Engineer: The target is a toprim domain-containing protein from Methylococcaceae.

Target sequence: MPGGGLAGLFWWIGAKTEKVLIAEGFATAATLHEESGYRVYVAFTANNLMAVGRIVREKLPDAEIVFCADNDTQTPGNPGLTKATGAAEAVGGSVTVPPIHGDFNDYSAYLKGLDHDAEE

Starting binder: MSKEEIKKEIEKLRKEIIKFNSDLIDLVDDYQDDPKRQKSAQKILMKAIFLLLNIDNNDLEVTLKELKEIHKELKEMKKEHEKEIKEKEKKKKQ

Structure prediction before any mutation:
């Protein structure tokens, strides 16, 4: 197992579901679970996405696994997306990113801001 | 203990905690609709995660002491779980 503090450790939110999500940050994962109802695994760092993904695939050979990557358009190489893409390829999963800069928690807040004028 | 001996012991405990992390989610999934056990198990695991997240910022001797305590708690949980499985198997035979 690779060195480093958290390699292979993870947190999770929600009961087991047939489609599962993997996110880097805890706040992002909480938002994803609230919005989707799917089980969300938390890797804590981009470098841990691969190790967590491999554990999840080993336990759930048939699950749909989606890495919900941070979209850091302001950092060269977009390291969250890059690490998530590599992890997805390794485990036969897929990647999604928010369509704006940031994480899915940022995207959820952005959407709520747009809907605020229509809701009380 | 020297710093190198402490680091080696911490790495040994980290590997055991990683294995327990993997085993723990299986236990939680097997006990569907048992939120009390799930919450208790996740609290113990969260302690280990925060210690390992801050390993470079913490005193190594304090980190080792706390990881040993967490490892002891995890072992106790595993023993309690195994006991509960045996009781369920007895009811199934009855």
């Amino acid at each position: 197992m690779p060195g480093g503090g958290l390699a292979g450790l993870f947190w999770w939110i929600g009961a087991k579901t047939e489609k599962v999500l993997i996110a880097e940050g805890f706040a992002t994962a909480a938002t994803l679970h609230e919005e989707s109802g799917y089980r969300v695994y938390v890797a804590f760092t981009a470098n841990n996405l691969m190790a967590v993904g491999r554990i999840v695939r080993e336990k759930l050979p048939d699950a749909e696994i989606v890495f919900c990557a941070d979209n850091d358009t302001q950092t060269p190489g977009n390291p969250g997306l890059t690490k998530a893409t590599g992890a997805a390829e390794a485990v036969g999963g897929s990647v999604t990113v928010p369509p704006i800069h940031g994480d899915f928690n940022d995207y959820s807040a952005y959407l709520k801001g747009l809907d605020h004028d229509a809701e009380e | 203990m020297s710093k190198e001996e402490i680091k080696k012991e911490i790495e040994k405990l980290r590997k055991e905690i990683i294995k327990f992390n993997s085993d723990l989610i299986d236990l939680v999934d097997d006990y569907q609709d048992d939120p009390k056990r799930q919450k208790s198990a996740q609290k113990i695991l969260m302690k280990a995660i925060f210690l390992l997240l801050n390993i470079d910022n913490n005193d190594l001797e304090v980190t080792l002491k706390e990881l040993k305590e967490i490892h002891k708690e995890l072992k106790e949980m595993k023993k309690e779980h195994e006991k509960e499985i045996k009781e369920k198997e007895k009811k199934k035979k009855q």

Analyst: All structures and outcomes here are computed estimates that experiments would need to confirm.

Engineer: Evaluate the binder swaps Asn21Gln in helix 1 and Gln42Lys in helix 2.

Analyst: Predicted affinity barely changes, so neither is kept. Both add hydrogen bonds to the target backbone, at Gly8 and Trp12 respectively, but binder Ser22 and Ile25 lose target Lys59, perhaps offsetting the gain.

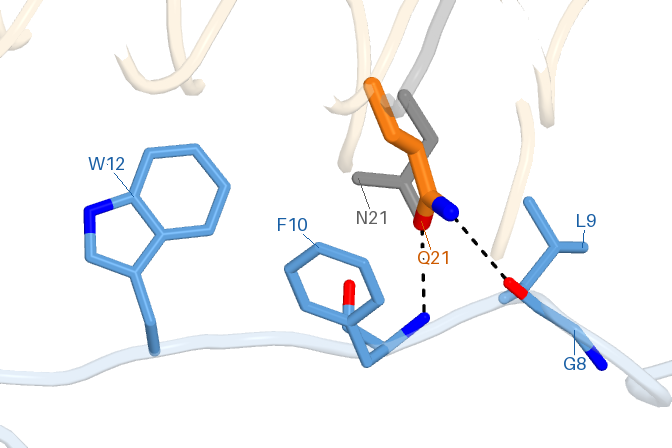
Asn21Gln beside target Gly8, Leu9 and Phe10, with the old side chain gray, the new orange and the target blue. These views use one predicted model apiece and draw its polar contacts as dashes; the description keeps to bonds found in a majority of the models.

Engineer: Do Ile25Arg and Gln42Gly strengthen, weaken or preserve binding?

Analyst: They weaken it greatly, by this estimate, leaving no reliable pose. Ile25 ordinarily rests against target Phe10, Trp12, Arg39, Tyr41 and Lys59. Arginine probably suits that aromatic, positively edged patch poorly, while glycine removes packing against target Trp11 and Trp12.

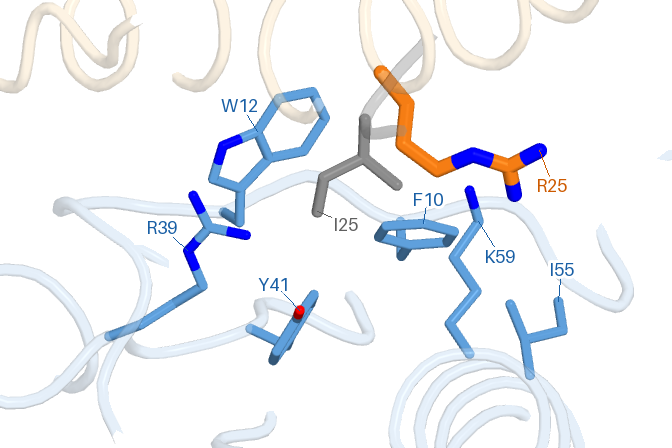
Ile25Arg with target Phe10, Trp12 and Arg39.

Engineer: Are Ile18Asn and Leu24Trp, in helix 1, likely to hurt?

Analyst: No, the interaction probably stays the same, and neither is kept. Asn18 trades packing against target Gly8 for a hydrogen bond to the target's Ala7 backbone. Trp24, like the leucine, simply touches target Trp12.

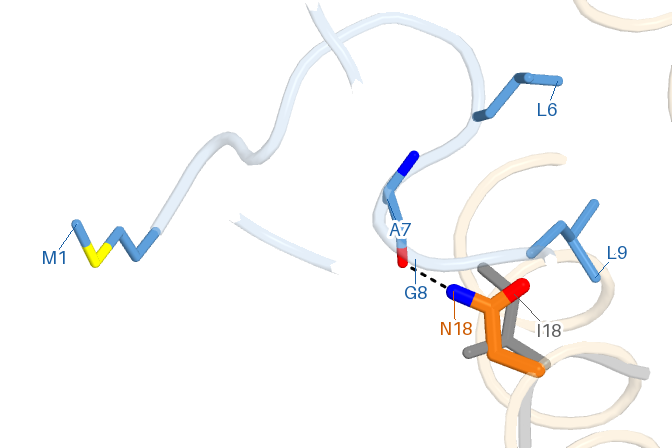
Ile18Asn with target Ala7, Gly8 and Leu9.

Engineer: Rate Ser22Ile and Ile49Leu, one in each helix: helps, hurts or neutral?

Analyst: Hurts, in the prediction, and the pose becomes uncertain. Isoleucine lacks Ser22's hydroxyl for hydrogen bonding to target Lys59, and leucine may fit target Phe44 less well than Ile49.

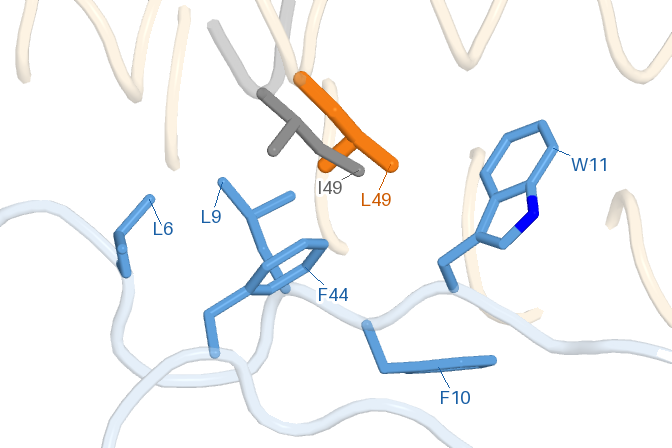
Ile49Leu with target Leu9 and Phe44.

Engineer: Evaluate Ile49Lys and Leu53Ile in helix 2.

Analyst: Predicted affinity drops sharply, with no dependable pose. The originals contact target Phe44 and Leu6 respectively. Putting a charge on this hydrophobic surface is plausibly costly, though the two effects cannot be separated.

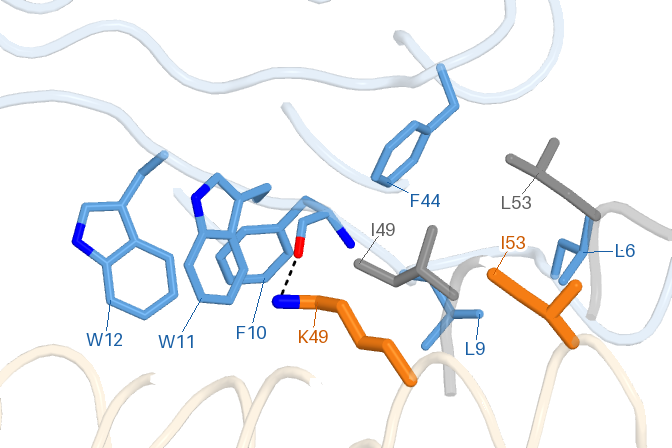
Ile49Lys and Leu53Ile with target Leu6 and Phe44.

Engineer: What is your estimate for Ile18Val with Ser22Asn?

Analyst: Predicted binding strengthens, making this the best design so far. The smaller Val18 still covers target Gly8 and Leu9, while Asn22 keeps the backbone hydrogen bond with target Lys59 and now packs against it. Binder Gln38 also reaches target Trp12, and binder Ile49 reaches target Leu6, suggesting a snugger fit.

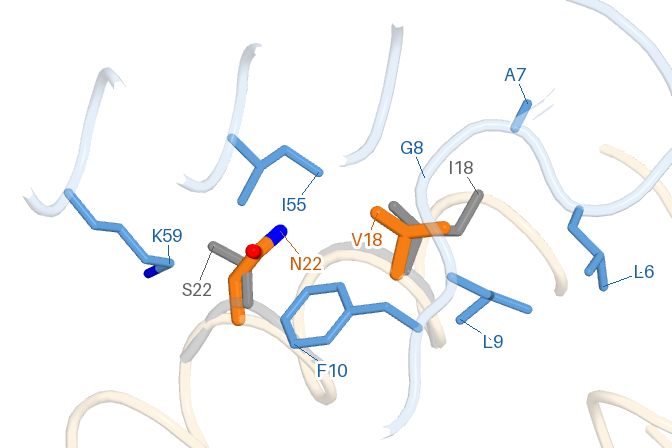
Ile18Val and Ser22Asn with target Gly8, Leu9 and Lys59.

Engineer: Building on that, are Ile49Phe and Leu52Ser likely to hurt?

Analyst: Yes, badly, by prediction; no trustworthy pose emerges. Ile49 sits among target Leu6, Leu9 and Phe44, where a rigid ring may not fit. Leu52 only grazes the target, but serine removes nearby hydrophobic surface.

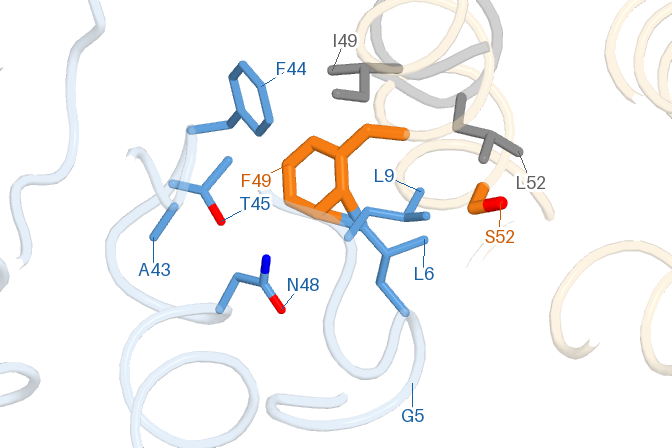
Ile49Phe and Leu52Ser with target Leu6, Leu9 and Phe44.

Engineer: Rate Asn22Pro with Ile49Val.

Analyst: Hurts severely, as modelled. Val49 keeps the isoleucine's partners, but Pro22 nearly loses target Lys59, and binder Arg14 and Asn21 lose hydrogen bonds to the target backbone. Proline may distort helix 1.

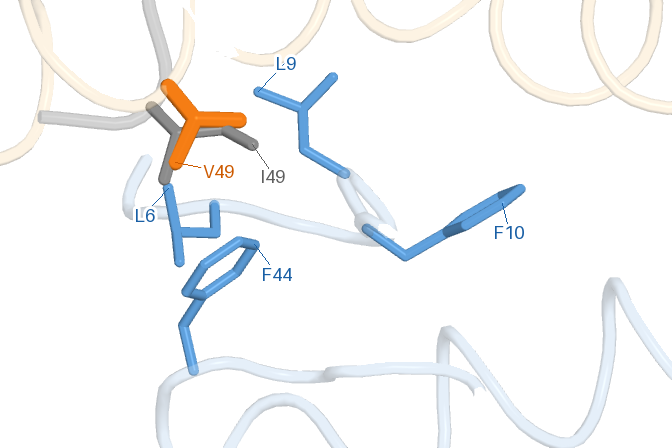
Ile49Val with target Leu6, Leu9 and Phe44.

Engineer: Evaluate Glu11Lys and Ile25Tyr in helix 1.

Analyst: Computed affinity decreases, although Tyr25 keeps most of the packing and hydrogen bonds to target Arg39 and Tyr41. Lys11 loses the glutamate's faint contact, and binder Arg14 loses its bond to target Ala7. The larger ring may shift the helix.

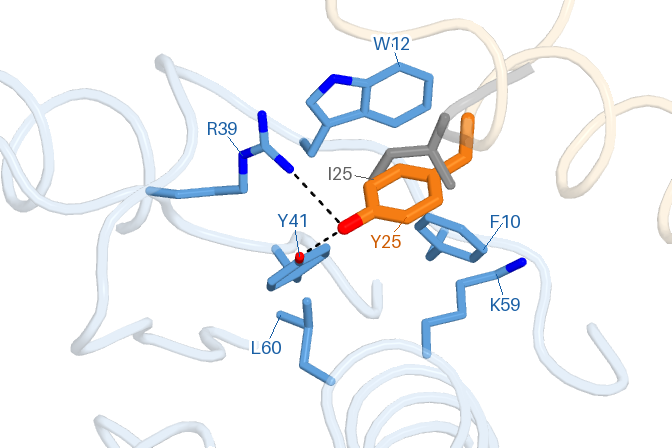
Ile25Tyr with target Trp12, Arg39 and Tyr41.

Engineer: Do Met46Trp and Ile49Arg strengthen, weaken or preserve binding?

Analyst: They weaken it greatly, by this estimate, and the pose is unresolved. Flexible Met46 lies against target Trp11 and Phe44, where tryptophan may crowd. Arginine brings charge into Ile49's hydrophobic site.

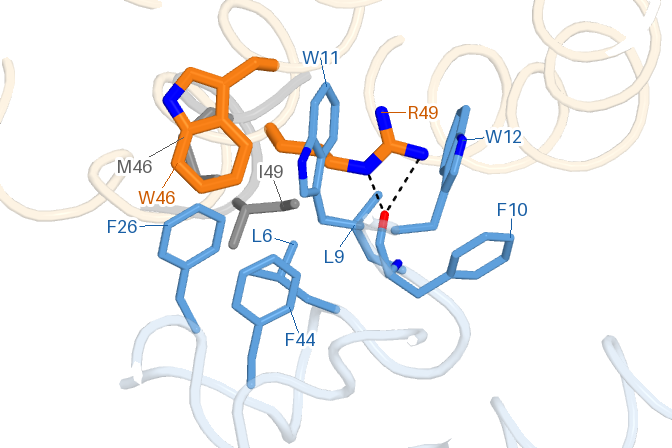
Met46Trp and Ile49Arg with target Trp11 and Phe44.

Engineer: Are Leu24Ile and Gln38Lys, one in each helix, likely to hurt?

Analyst: Yes, they likely do. Both originals pack against target Trp12, whereas their replacements only brush it. Binder Leu45 picks up that ring, apparently without compensating.

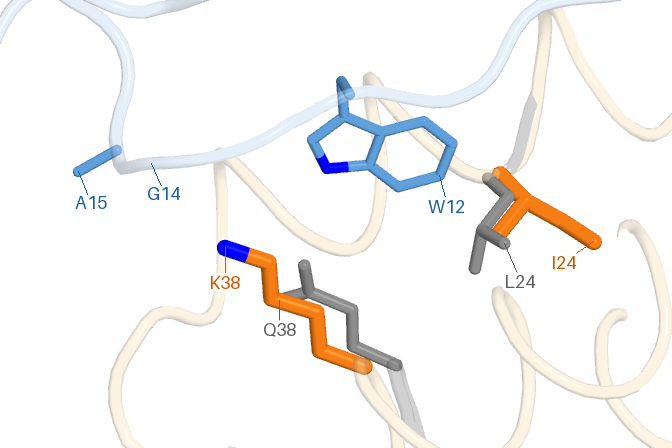
Leu24Ile and Gln38Lys with target Trp12.

Engineer: Rate Arg14Lys with Asn21Gln.

Analyst: Helps greatly, in the prediction, so this becomes the best design so far. Lys14 hydrogen bonds to the target backbone at Gly5 instead of Ala7, and packs against Ala7. The longer Gln21 bonds to the target backbone at Gly8 as well as Phe10, plausibly steadying that glycine-rich loop. Its earlier pairing was neutral, so it cannot take sole credit.

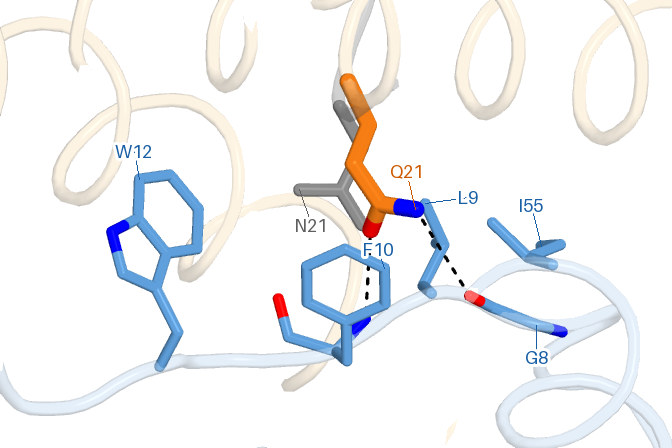
Asn21Gln with target Gly8, Leu9 and Phe10.

Engineer: From there, evaluate Lys14His and Asp26Ile in helix 1.

Analyst: Predicted affinity falls steeply. His14 packs against target Leu6, Ala7 and Leu9 but lacks the bond to target Gly5. Ile26 touches target Lys59 without the aspartate's salt bridge. Packing seems a poor substitute for these polar links.

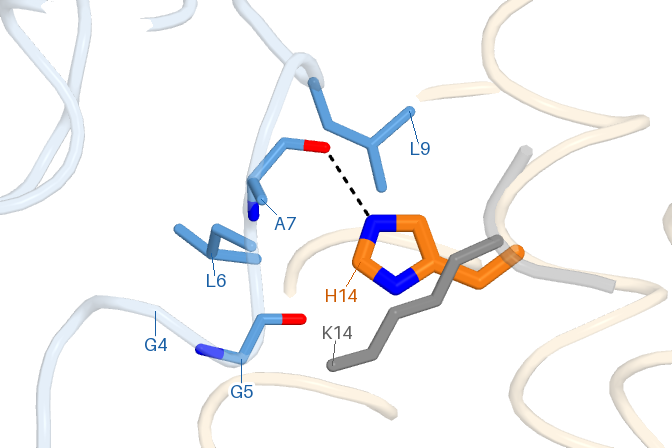
Lys14His with target Gly5, Ala7 and Leu9.

Engineer: What is your estimate for Ile17Glu and Leu52Arg, one in each helix?

Analyst: Much weaker predicted binding. Glu17 largely gives up Ile17's contact with target Leu9. Arg52 keeps target Leu6 and adds Leu9, but binder Lys14 loses its hold on target Gly5 and Ala7. Charges probably sit poorly beside these leucines.

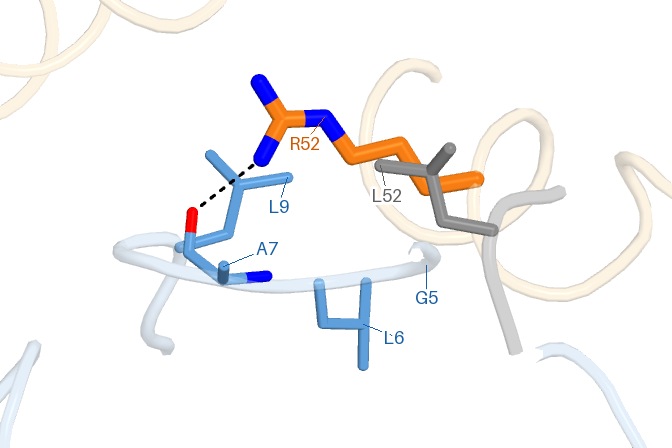
Leu52Arg with target Leu6 and Leu9.

Engineer: Are Val18Ile and Ile25Val likely to hurt?

Analyst: Yes, they likely do. Ile18 touches target Gly8 instead of Ala7, while Val25 retains target Phe10 and Trp12. Binder Lys14, Ile17 and Asn22 each lose a contact, suggesting helix 1 sits differently.

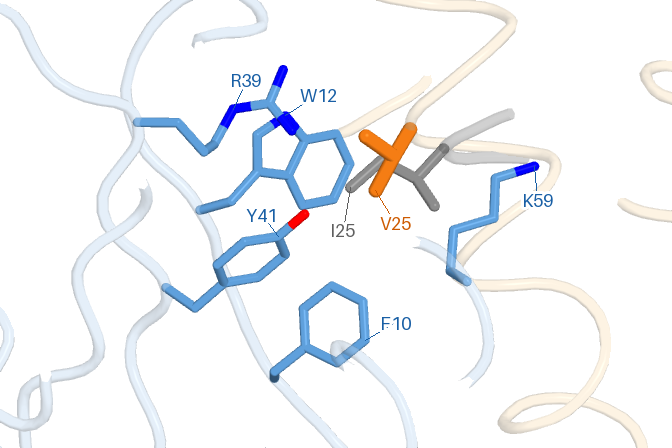
Ile25Val with target Phe10 and Trp12.

Engineer: Rate Ile49Val with Phe50Tyr in helix 2.

Analyst: Hurts severely, as modelled. Val49 keeps target Phe44 but loses target Leu9 and Phe10, perhaps from its shorter reach. Neither residue at binder position 50 steadily touches the target, though an indirect effect remains possible.

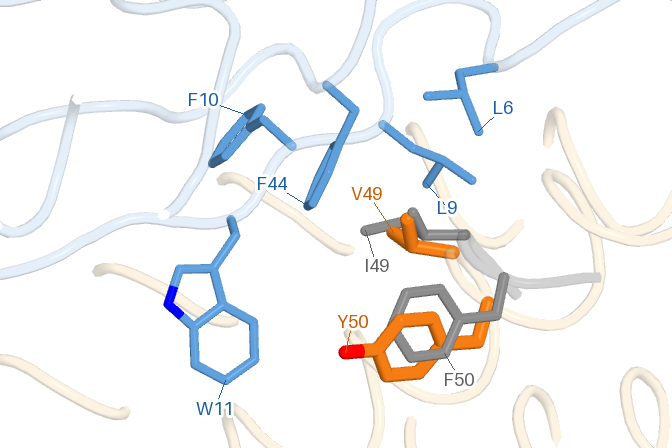
Ile49Val and Phe50Tyr with target Leu9, Phe10 and Phe44.

Engineer: Evaluate Lys3Glu, early in helix 1, and Asp59Pro, in a binder loop.

Analyst: Predicted affinity increases, and both join the best design so far. Neither position steadily touches the target before or after, so contacts don't explain it. Glutamate may stabilize the helix's start, or proline may stiffen the loop.

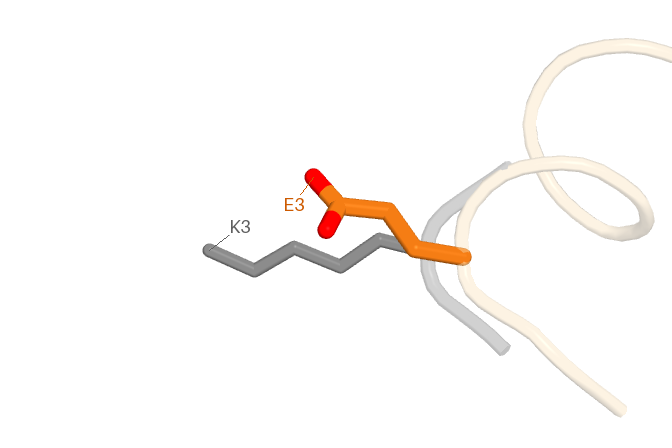
Lys3Glu, with no target residue close enough to draw.

Engineer: Do Ile17Phe and Gln21Ser strengthen, weaken or preserve binding?

Analyst: They weaken it, by this estimate. Phe17 still contacts target Leu9. The short Ser21 keeps the backbone bond to target Phe10 but loses the one to Gly8 and the packing against Leu9, a plausible cost.

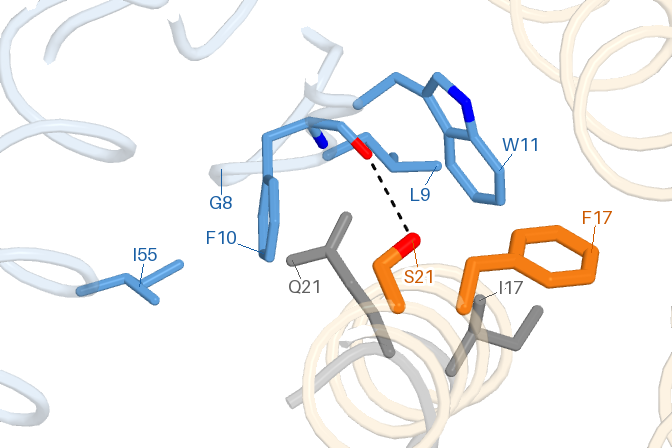
Ile17Phe and Gln21Ser with target Gly8, Leu9 and Phe10.

Engineer: Which design is best overall?

Analyst: The one carrying Lys3Glu, Arg14Lys, Ile18Val, Asn21Gln, Ser22Asn and Asp59Pro. It is predicted to bind far better than the start, with a confidently modelled interface.

Final binder: MSEEEIKKEIEKLKKEIVKFQNDLIDLVDDYQDDPKRQKSAQKILMKAIFLLLNIDNNPLEVTLKELKEIHKELKEMKKEHEKEIKEKEKKKKQ

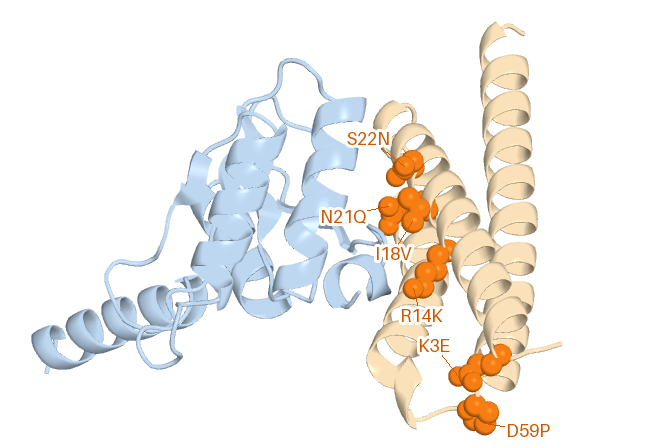
The final complex, with the target pale blue, the binder pale orange and changed side chains as orange spheres.

Engineer: What does this target want from a binder?

Analyst: The predictions favor hydrophobic cover for the target's stretch from Leu6 to Trp12 and its Phe44. Binder Ile49 and Ile25 look central, supported by Ile17, Val18, Leu45, Met46, Leu52 and Leu53, with Gln38 and Gln42 against target Trp12.

They also favor polar side chains that reach the target backbone, as binder Lys14, Gln21 and Gln42 do. Binder Asn22 sits against target Lys59, while the acidic Asp26 and Asp29 pair with target Lys59 and Arg39.

They argue against new charges in the hydrophobic patch, proline within helix 1, and trading polar links for packing. Every trial replacing binder Ile25 or Ile49 fares worse, even with similar side chains, though swaps always come in pairs, so individual blame remains an inference.